Our target is a Single Cache domain-containing protein from Burkholderiales, and the sequence we use may be just one domain of it.

Target sequence: MKRTVLKLTAGLAFGLMFAGSAVAADSGTKPEAIALAKKAAAMYAAQGQEKTYAEINNKNGQFIDRDMYVFVLNTAGNVTAHGANHNLIGKPLLNLKDADGKLFAQELIAVIKSGKSGWVDYKWPNPVTKQIEAKTTYVEPAGDIGFAVGIYK

Starting binder, a helical miniprotein of 84 residues: SEEQERERRAIRRLLRELRRMLEGGKVEPKTLLFQALNLLDSYEDVEAAAEEEEAEELEEIRREIEELFREIREALEREAREEQ

Predicted structure:
Amino acid sequence: MKRTVLKLTAGLAFGLMFAGSAVAADSGTKPEAIALAKKAAAMYAAQGQEKTYAEINNKNGQFIDRDMYVFVLNTAGNVTAHGANHNLIGKPLLNLKDADGKLFAQELIAVIKSGKSGWVDYKWPNPVTKQIEAKTTYVEPAGDIGFAVGIYK
Amino acid sequence: SEEQERERRAIRRLLRELRRMLEGGKVEPKTLLFQALNLLDSYEDVEAAAEEEEAEELEEIRREIEELFREIREALEREAREEQ
Repeated sequence: MKRTVLKLTAGLAFGLMFAGSAVAADSGTKPEAIALAKKAAAMYAAQGQEKTYAEINNKNGQFIDRDMYVFVLNTAGNVTAHGANHNLIGKPLLNLKDADGKLFAQELIAVIKSGKSGWVDYKWPNPVTKQIEAKTTYVEPAGDIGFAVGIYK
Repeated sequence: SEEQERERRAIRRLLRELRRMLEGGKVEPKTLLFQALNLLDSYEDVEAAAEEEEAEELEEIRREIEELFREIREALEREAREEQ
């Protein structure tokens, strides 16, 4: 009892919390990416395209989490929703190369067409660090679209 | 704030990287366009959170971003002419 109360009043939590919170908060994991993509797909199945895309596009919404965001790609290679960058909505990715020359959208499309979830590796800016980093993106297929969430290495 | 300053430094770092890629000529202009769209989105988020005393620095960054987009657009136009 006395030890617990003393630790609650100590300044230790303030200093460690500030340092720890600043460092530990920035990185999504593979299980978290899968969960976020499945959450978007579940909302799509339950509430339809209009409501789901609006929530994906909401930068203060439930589909933005640290450096993770959801985007939607169709089998033609067009972005139909994007949590981090609204300037990408409606843009064709089919023949786009990443900074290393990889045609990454063709691999994303292949996962969607397979009907089975999977991961695709490419280079893309991290919305938190704002730097081009190695990204692995989980794709949850739903018919002719996929809900995609990436994590950064 | 310290967070806002860190974000401005990160934006300037990406801006410098994209300029190096453009000058080097080895990365396709279309790839640079999409990376510049990500840079623009990051700038817009930082601008929305900024205080008045940061306005001059942000205006300078905005002008540099606009110049980058102009240069990328010119590179895309050159590429299109060469494909004729």

The site on the target consists largely of loops, with a short helical stretch at H86 to L88 and strand residues such as W124, P125 and I132. The binder meets it mainly with its second helix, while its first helix lies beside the target's K130 to I132. All structures and binding outcomes here are computed, and none has been tested by experiment. Each design modifies the best one so far, which we call the incumbent.

We begin in the second helix. If F34->T is made, the binder is predicted to bind the target worse. The phenylalanine lies across the target's L88, K91, L93 and L96. Threonine keeps L96 and touches W124, but seems too short to cover the rest. The starting binder remains the incumbent.

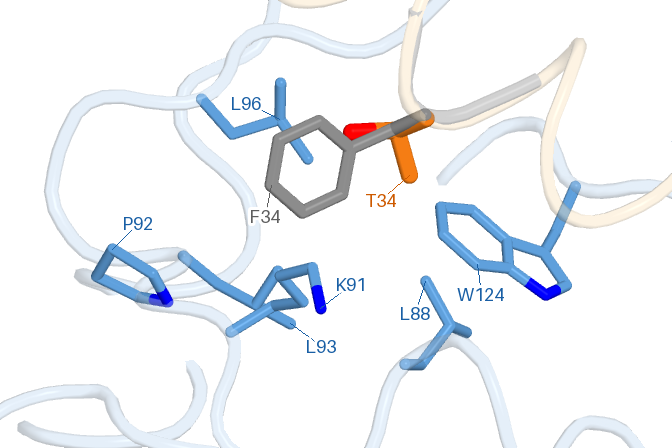
F34->T near the target's L88, K91, L93, L96 and W124, with the old side chain gray, the new one orange and target residues blue. Only one of the repeated predictions is pictured each time, with dashes for its possible hydrogen bonds; the description keeps to bonds found in a majority of the models.

One turn along, the N38->W variant's affinity is estimated to be higher than the incumbent's. Asparagine hydrogen-bonds to the target's N85 and touches W124 and P125. Tryptophan gives up that bond but spreads over Y69, H82, A84, N85, L88, P125 and P127. The broad ring probably fills space that asparagine leaves empty, and we carry it forward.

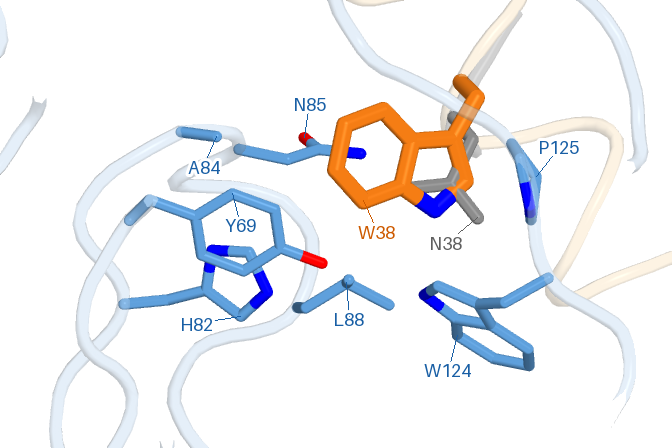
N38->W among the target's Y69, H82, A84, N85, L88 and P125.

Once R13->F, M21->Y and K30->I are made, the predicted interaction is severely undermined. On the target, F13 leans against Q131, Y21 meets I132 as methionine did, and I30 stays with L96. These contacts do not explain the drop, and we cannot single out one change.

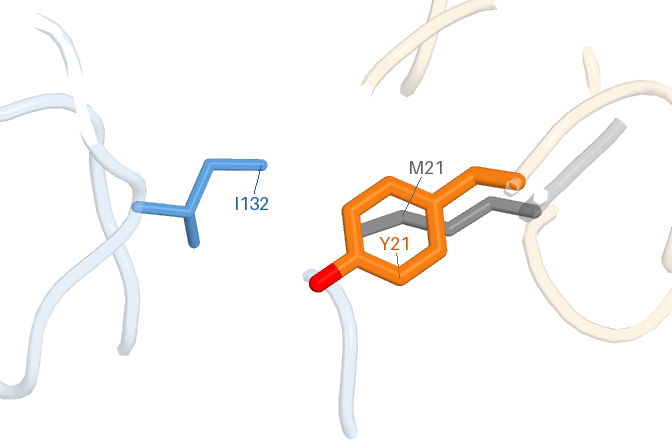
M21->Y beside the target's I132.

If Q35->F is made, the binder is expected to bind better. Glutamine already reaches the target's P125 and I132, and phenylalanine adds A99 and W124. This patch is largely nonpolar, so a ring plausibly suits it better than an amide. F35 joins W38 in the incumbent.

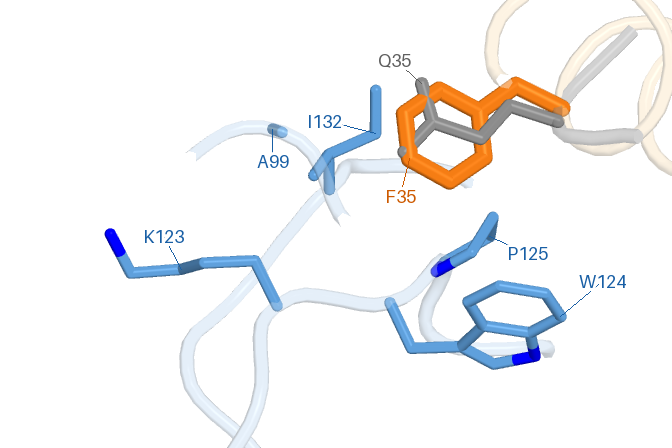
Q35->F with the target's A99, W124, P125 and I132.

In the first helix, the E17->D variant's estimated affinity is close to the incumbent's. Glutamate only grazes the target's Q131, and the shorter aspartate has no consistent partner. There seems little to lose here, and E17 stays.

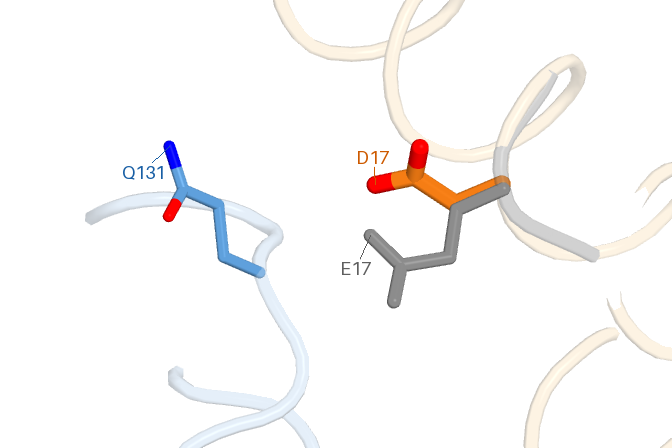
E17->D near the target's Q131.

Once L18->F and F35->S are made, the modelled interaction is greatly weakened. The binder cannot be placed reliably on the target, so we have no new contacts to read. Losing the ring at 35 is a plausible cause, though extra bulk at 18, previously just brushing the target's I132, may contribute.

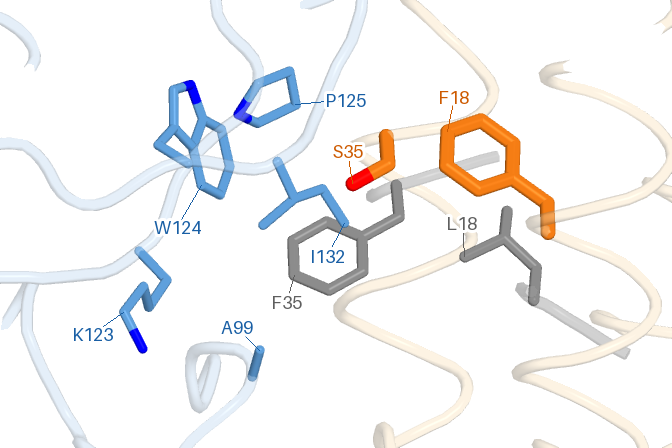
F35->S and L18->F, with the target's A99, W124, P125 and I132.

If L14->G is made, the binder is predicted to bind about equally well. Leucine's contact with the target's I132 disappears, but the binder's R13 and E17 form hydrogen bonds to Q131 and to the backbone of I132, respectively. That may compensate. The incumbent keeps its leucine.

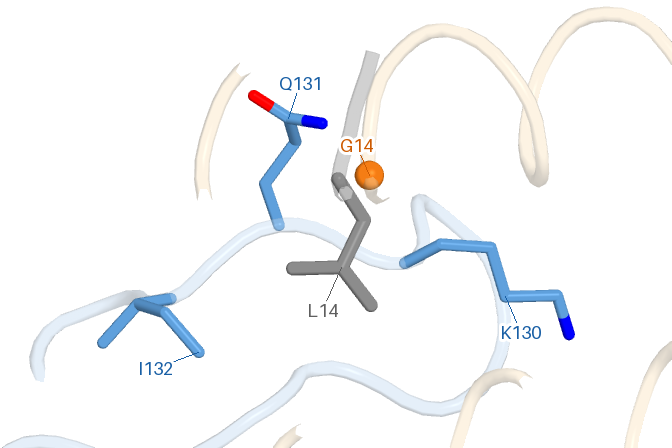
L14->G beside the target's K130, Q131 and I132.

The F35->M variant's affinity is estimated to be lower than the incumbent's. Methionine holds on to the target's P125 and I132 but misses A99 and W124, much as glutamine did. Being nonpolar is apparently not enough; the breadth of the ring seems to matter.

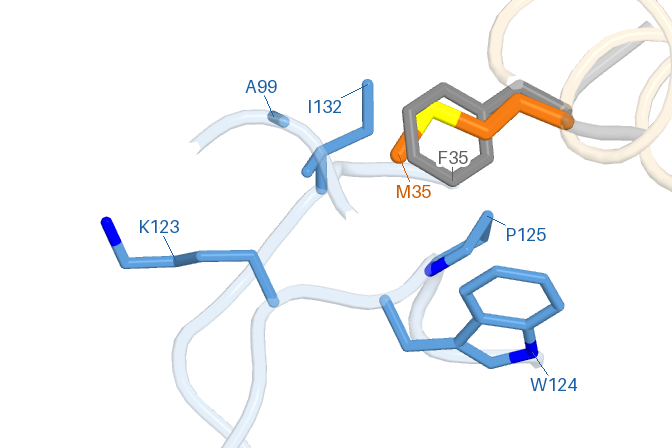
F35->M with the target's A99, W124, P125 and I132.

Once F34->K is made, the computed interaction is badly undermined. Of the target's L88, K91, L93, L96 and W124, lysine retains only L96, and the binder's K30 loses touch with that leucine. A positive charge is probably unwelcome among these leucines and next to the target's K91.

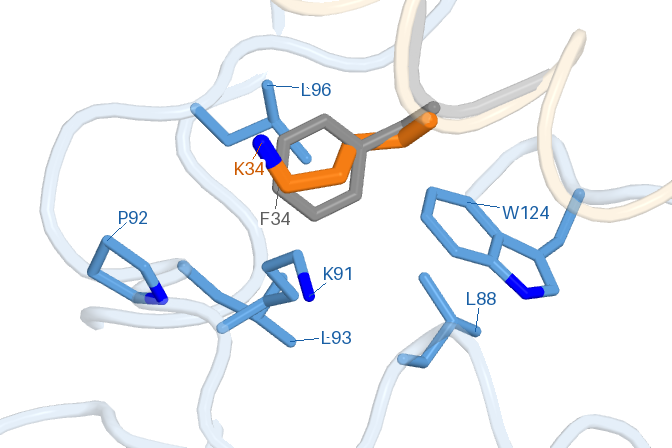
F34->K facing the target's L88, K91, L93, L96 and W124.

If F34->T and E44->K are made together, the binder is expected to bind about as well as the incumbent, which stays. Threonine again reaches only the target's L96 and W124, while K44 loses glutamate's faint contact with N87. The contacts do not tell us why threonine is tolerated this time. The binder's W38 and F35 might cushion the loss, or K44 might offset it.

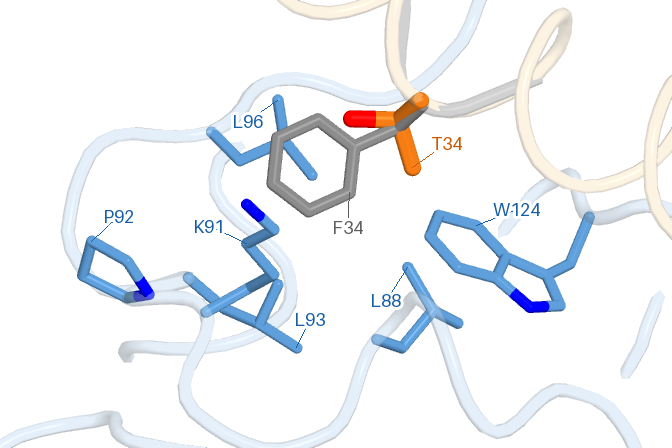
F34->T near the target's L88, K91, L93, L96 and W124.

With E17->F and W38->Q, affinity is estimated to be lower than the incumbent's. F17 gains the target's I132, although the binder's M21 loses it. Glutamine at 38 keeps only P125 from tryptophan's wide footprint on the target. That is the likelier cause, though the changes are not separated.

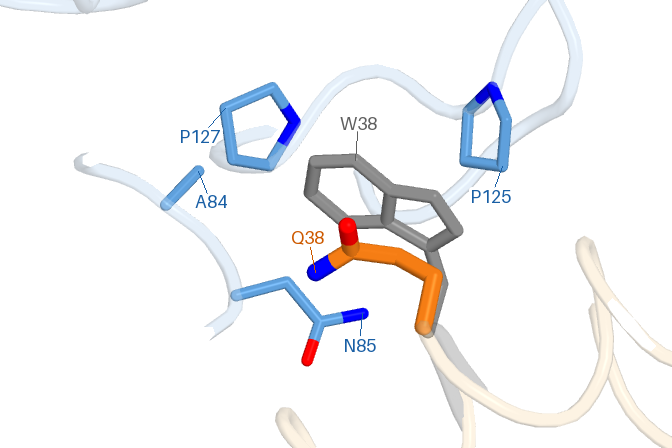
W38->Q with the target's A84, N85, P125 and P127, the old binder laid onto the new pose.

Once F35->R and W38->S are made, the predicted interaction is drastically weakened, and no dependable binding pose emerges. Both rings that rested against the target's P125 are gone, one replaced by a charge and the other by a small polar group. Presumably too little nonpolar surface remains to seat the helix.

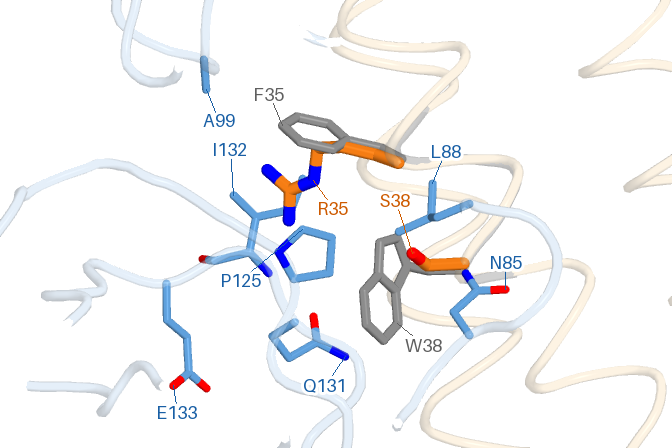
W38->S and F35->R near the target's N85, L88, A99, P125 and I132, the variant laid onto the earlier design's pose.

If K30->R and D41->N are made, the binder is predicted to bind better. Arginine keeps the contact with the target's L96 and adds a hydrogen bond to the backbone of P92. Asparagine trades a salt bridge with the target's K59 for a hydrogen bond, and also bonds to the backbone of A84. Unlike aspartate, its amide can donate to a carbonyl. Either change may be responsible, and both enter the incumbent.

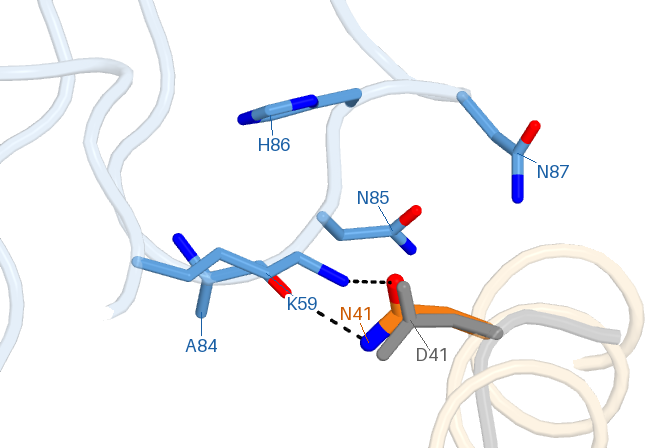
D41->N with the target's K59, A84 and N85.

The I11->R variant's estimated affinity is close to the incumbent's. Both side chains lie against the target's K130, so arginine's hydrocarbon stem perhaps does the same job as isoleucine. We keep I11.

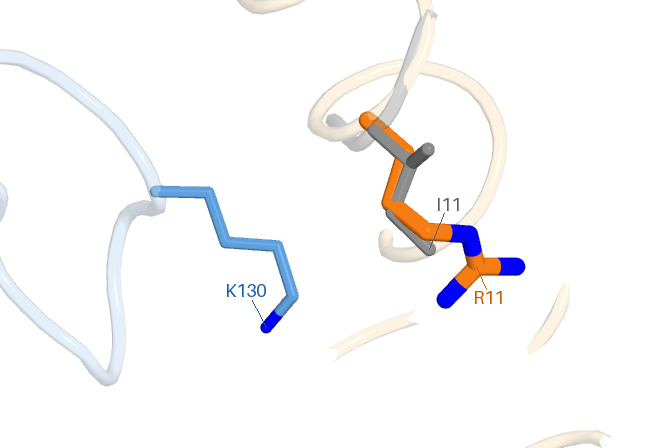
I11->R beside the target's K130.

Once T31->F is made, the modelled interaction is severely undermined. Threonine hydrogen-bonds to the backbone of the target's K97. Phenylalanine cannot, and reaches instead to A99, W124 and I132. Meanwhile the binder's F35 loses A99 and W124, and its L14 loses I132. The new ring appears to compete for surface that is already well covered.

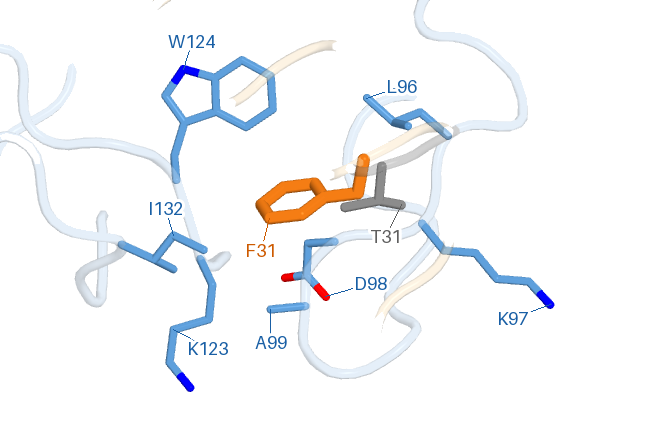
T31->F among the target's K97, D98, A99, W124 and I132.

If E17->V, R30->A and N41->S are made, the binder is expected to bind worse. Position 17 stays marginal. Alanine loses the hydrogen bond to the target's P92, and serine loses those to K59 and A84. Both side chains are probably too short, although we cannot divide the cost between the changes.

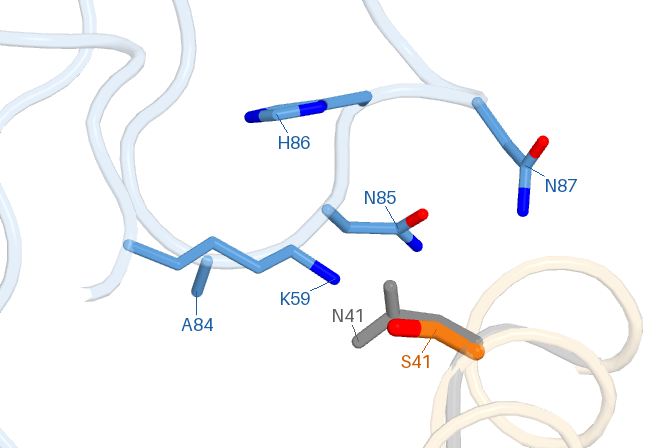
N41->S near the target's K59, A84 and N85.

With A10->K, L14->F and E44->Q, affinity is estimated to be higher than the incumbent's. K10 adds a hydrogen bond to the backbone of the target's V128. F14 extends leucine's contact with I132 to P125 and K130, and Q44 bonds to N87 as glutamate does in the incumbent. The added contacts suggest a better seated first helix, without isolating any one change. All three are carried forward.

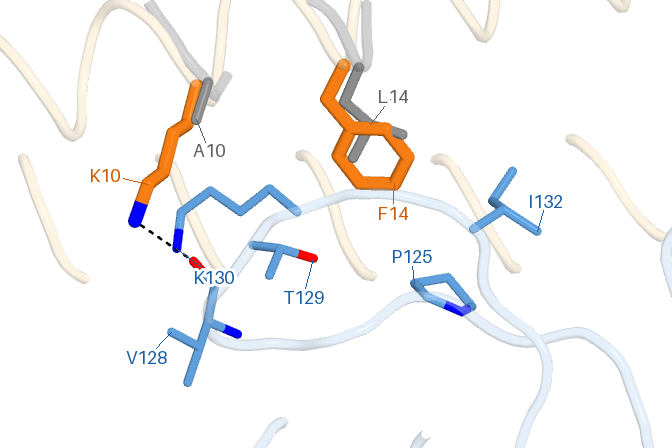
L14->F and A10->K with the target's P125, V128, K130 and I132.

Once R30->L and F34->V are made, the predicted interaction is greatly weakened. Leucine cannot hydrogen-bond to the target's P92, and valine gives up L88, K91 and L93. The binder's L37 and W38 also lose contacts, so the damage seems to spread along the helix. The incumbent stands.

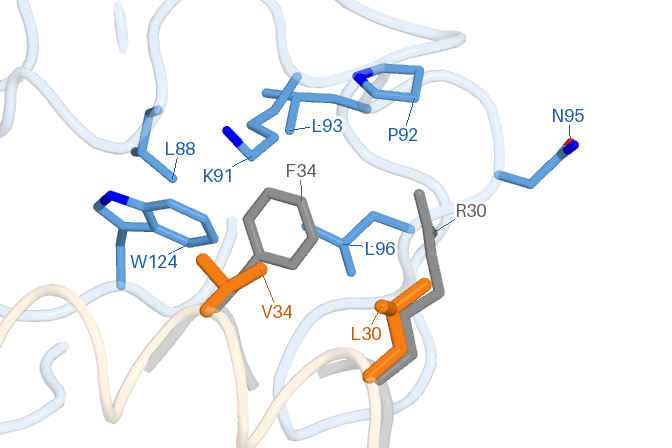
F34->V and R30->L with the target's L88, K91, P92, L93 and L96.

The best design overall therefore carries A10->K, L14->F, K30->R, Q35->F, N38->W, D41->N and E44->Q. It is predicted to bind far better than the starting binder, and its interface is modelled with confidence.

Final sequence: SEEQERERRKIRRFLRELRRMLEGGKVEPRTLLFFALWLLNSYQDVEAAAEEEEAEELEEIRREIEELFREIREALEREAREEQ

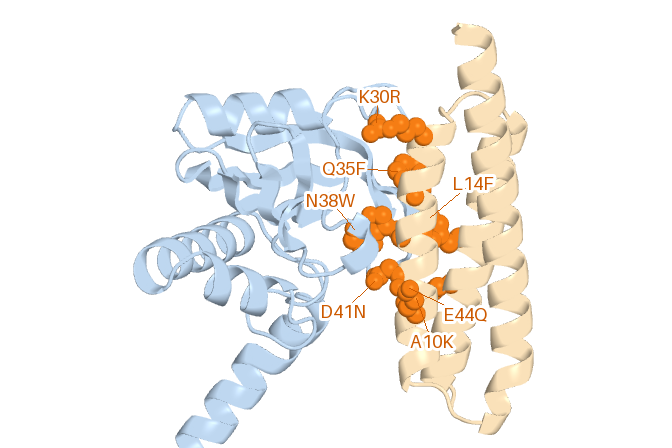
The whole final complex, with the target pale blue, the binder pale orange and side chains that differ from the start as orange spheres.

So what does this target want? The predictions favor an aromatic core on the binder's second helix: W38 against the target's Y69, H82 and P125, F35 over A99, W124 and I132, and F34 across L88, L93 and L96. Around that core they favor polar side chains that reach the target's backbone, with R30 bonding to P92, a small T31 to K97, and N41 to A84. On the first helix they favor K10 and F14, though only as part of a joint change. Positions 11 and 17 look more forgiving, and even glycine is tolerated at 14.

The predictions argue against bulk at 31, a positive charge at 34, and giving up the rings at 35 or 38. Shrinking 34 is risky too, although one threonine design holds level. An added ring seems most useful where it covers open target surface without displacing a neighbor or sacrificing a backbone hydrogen bond.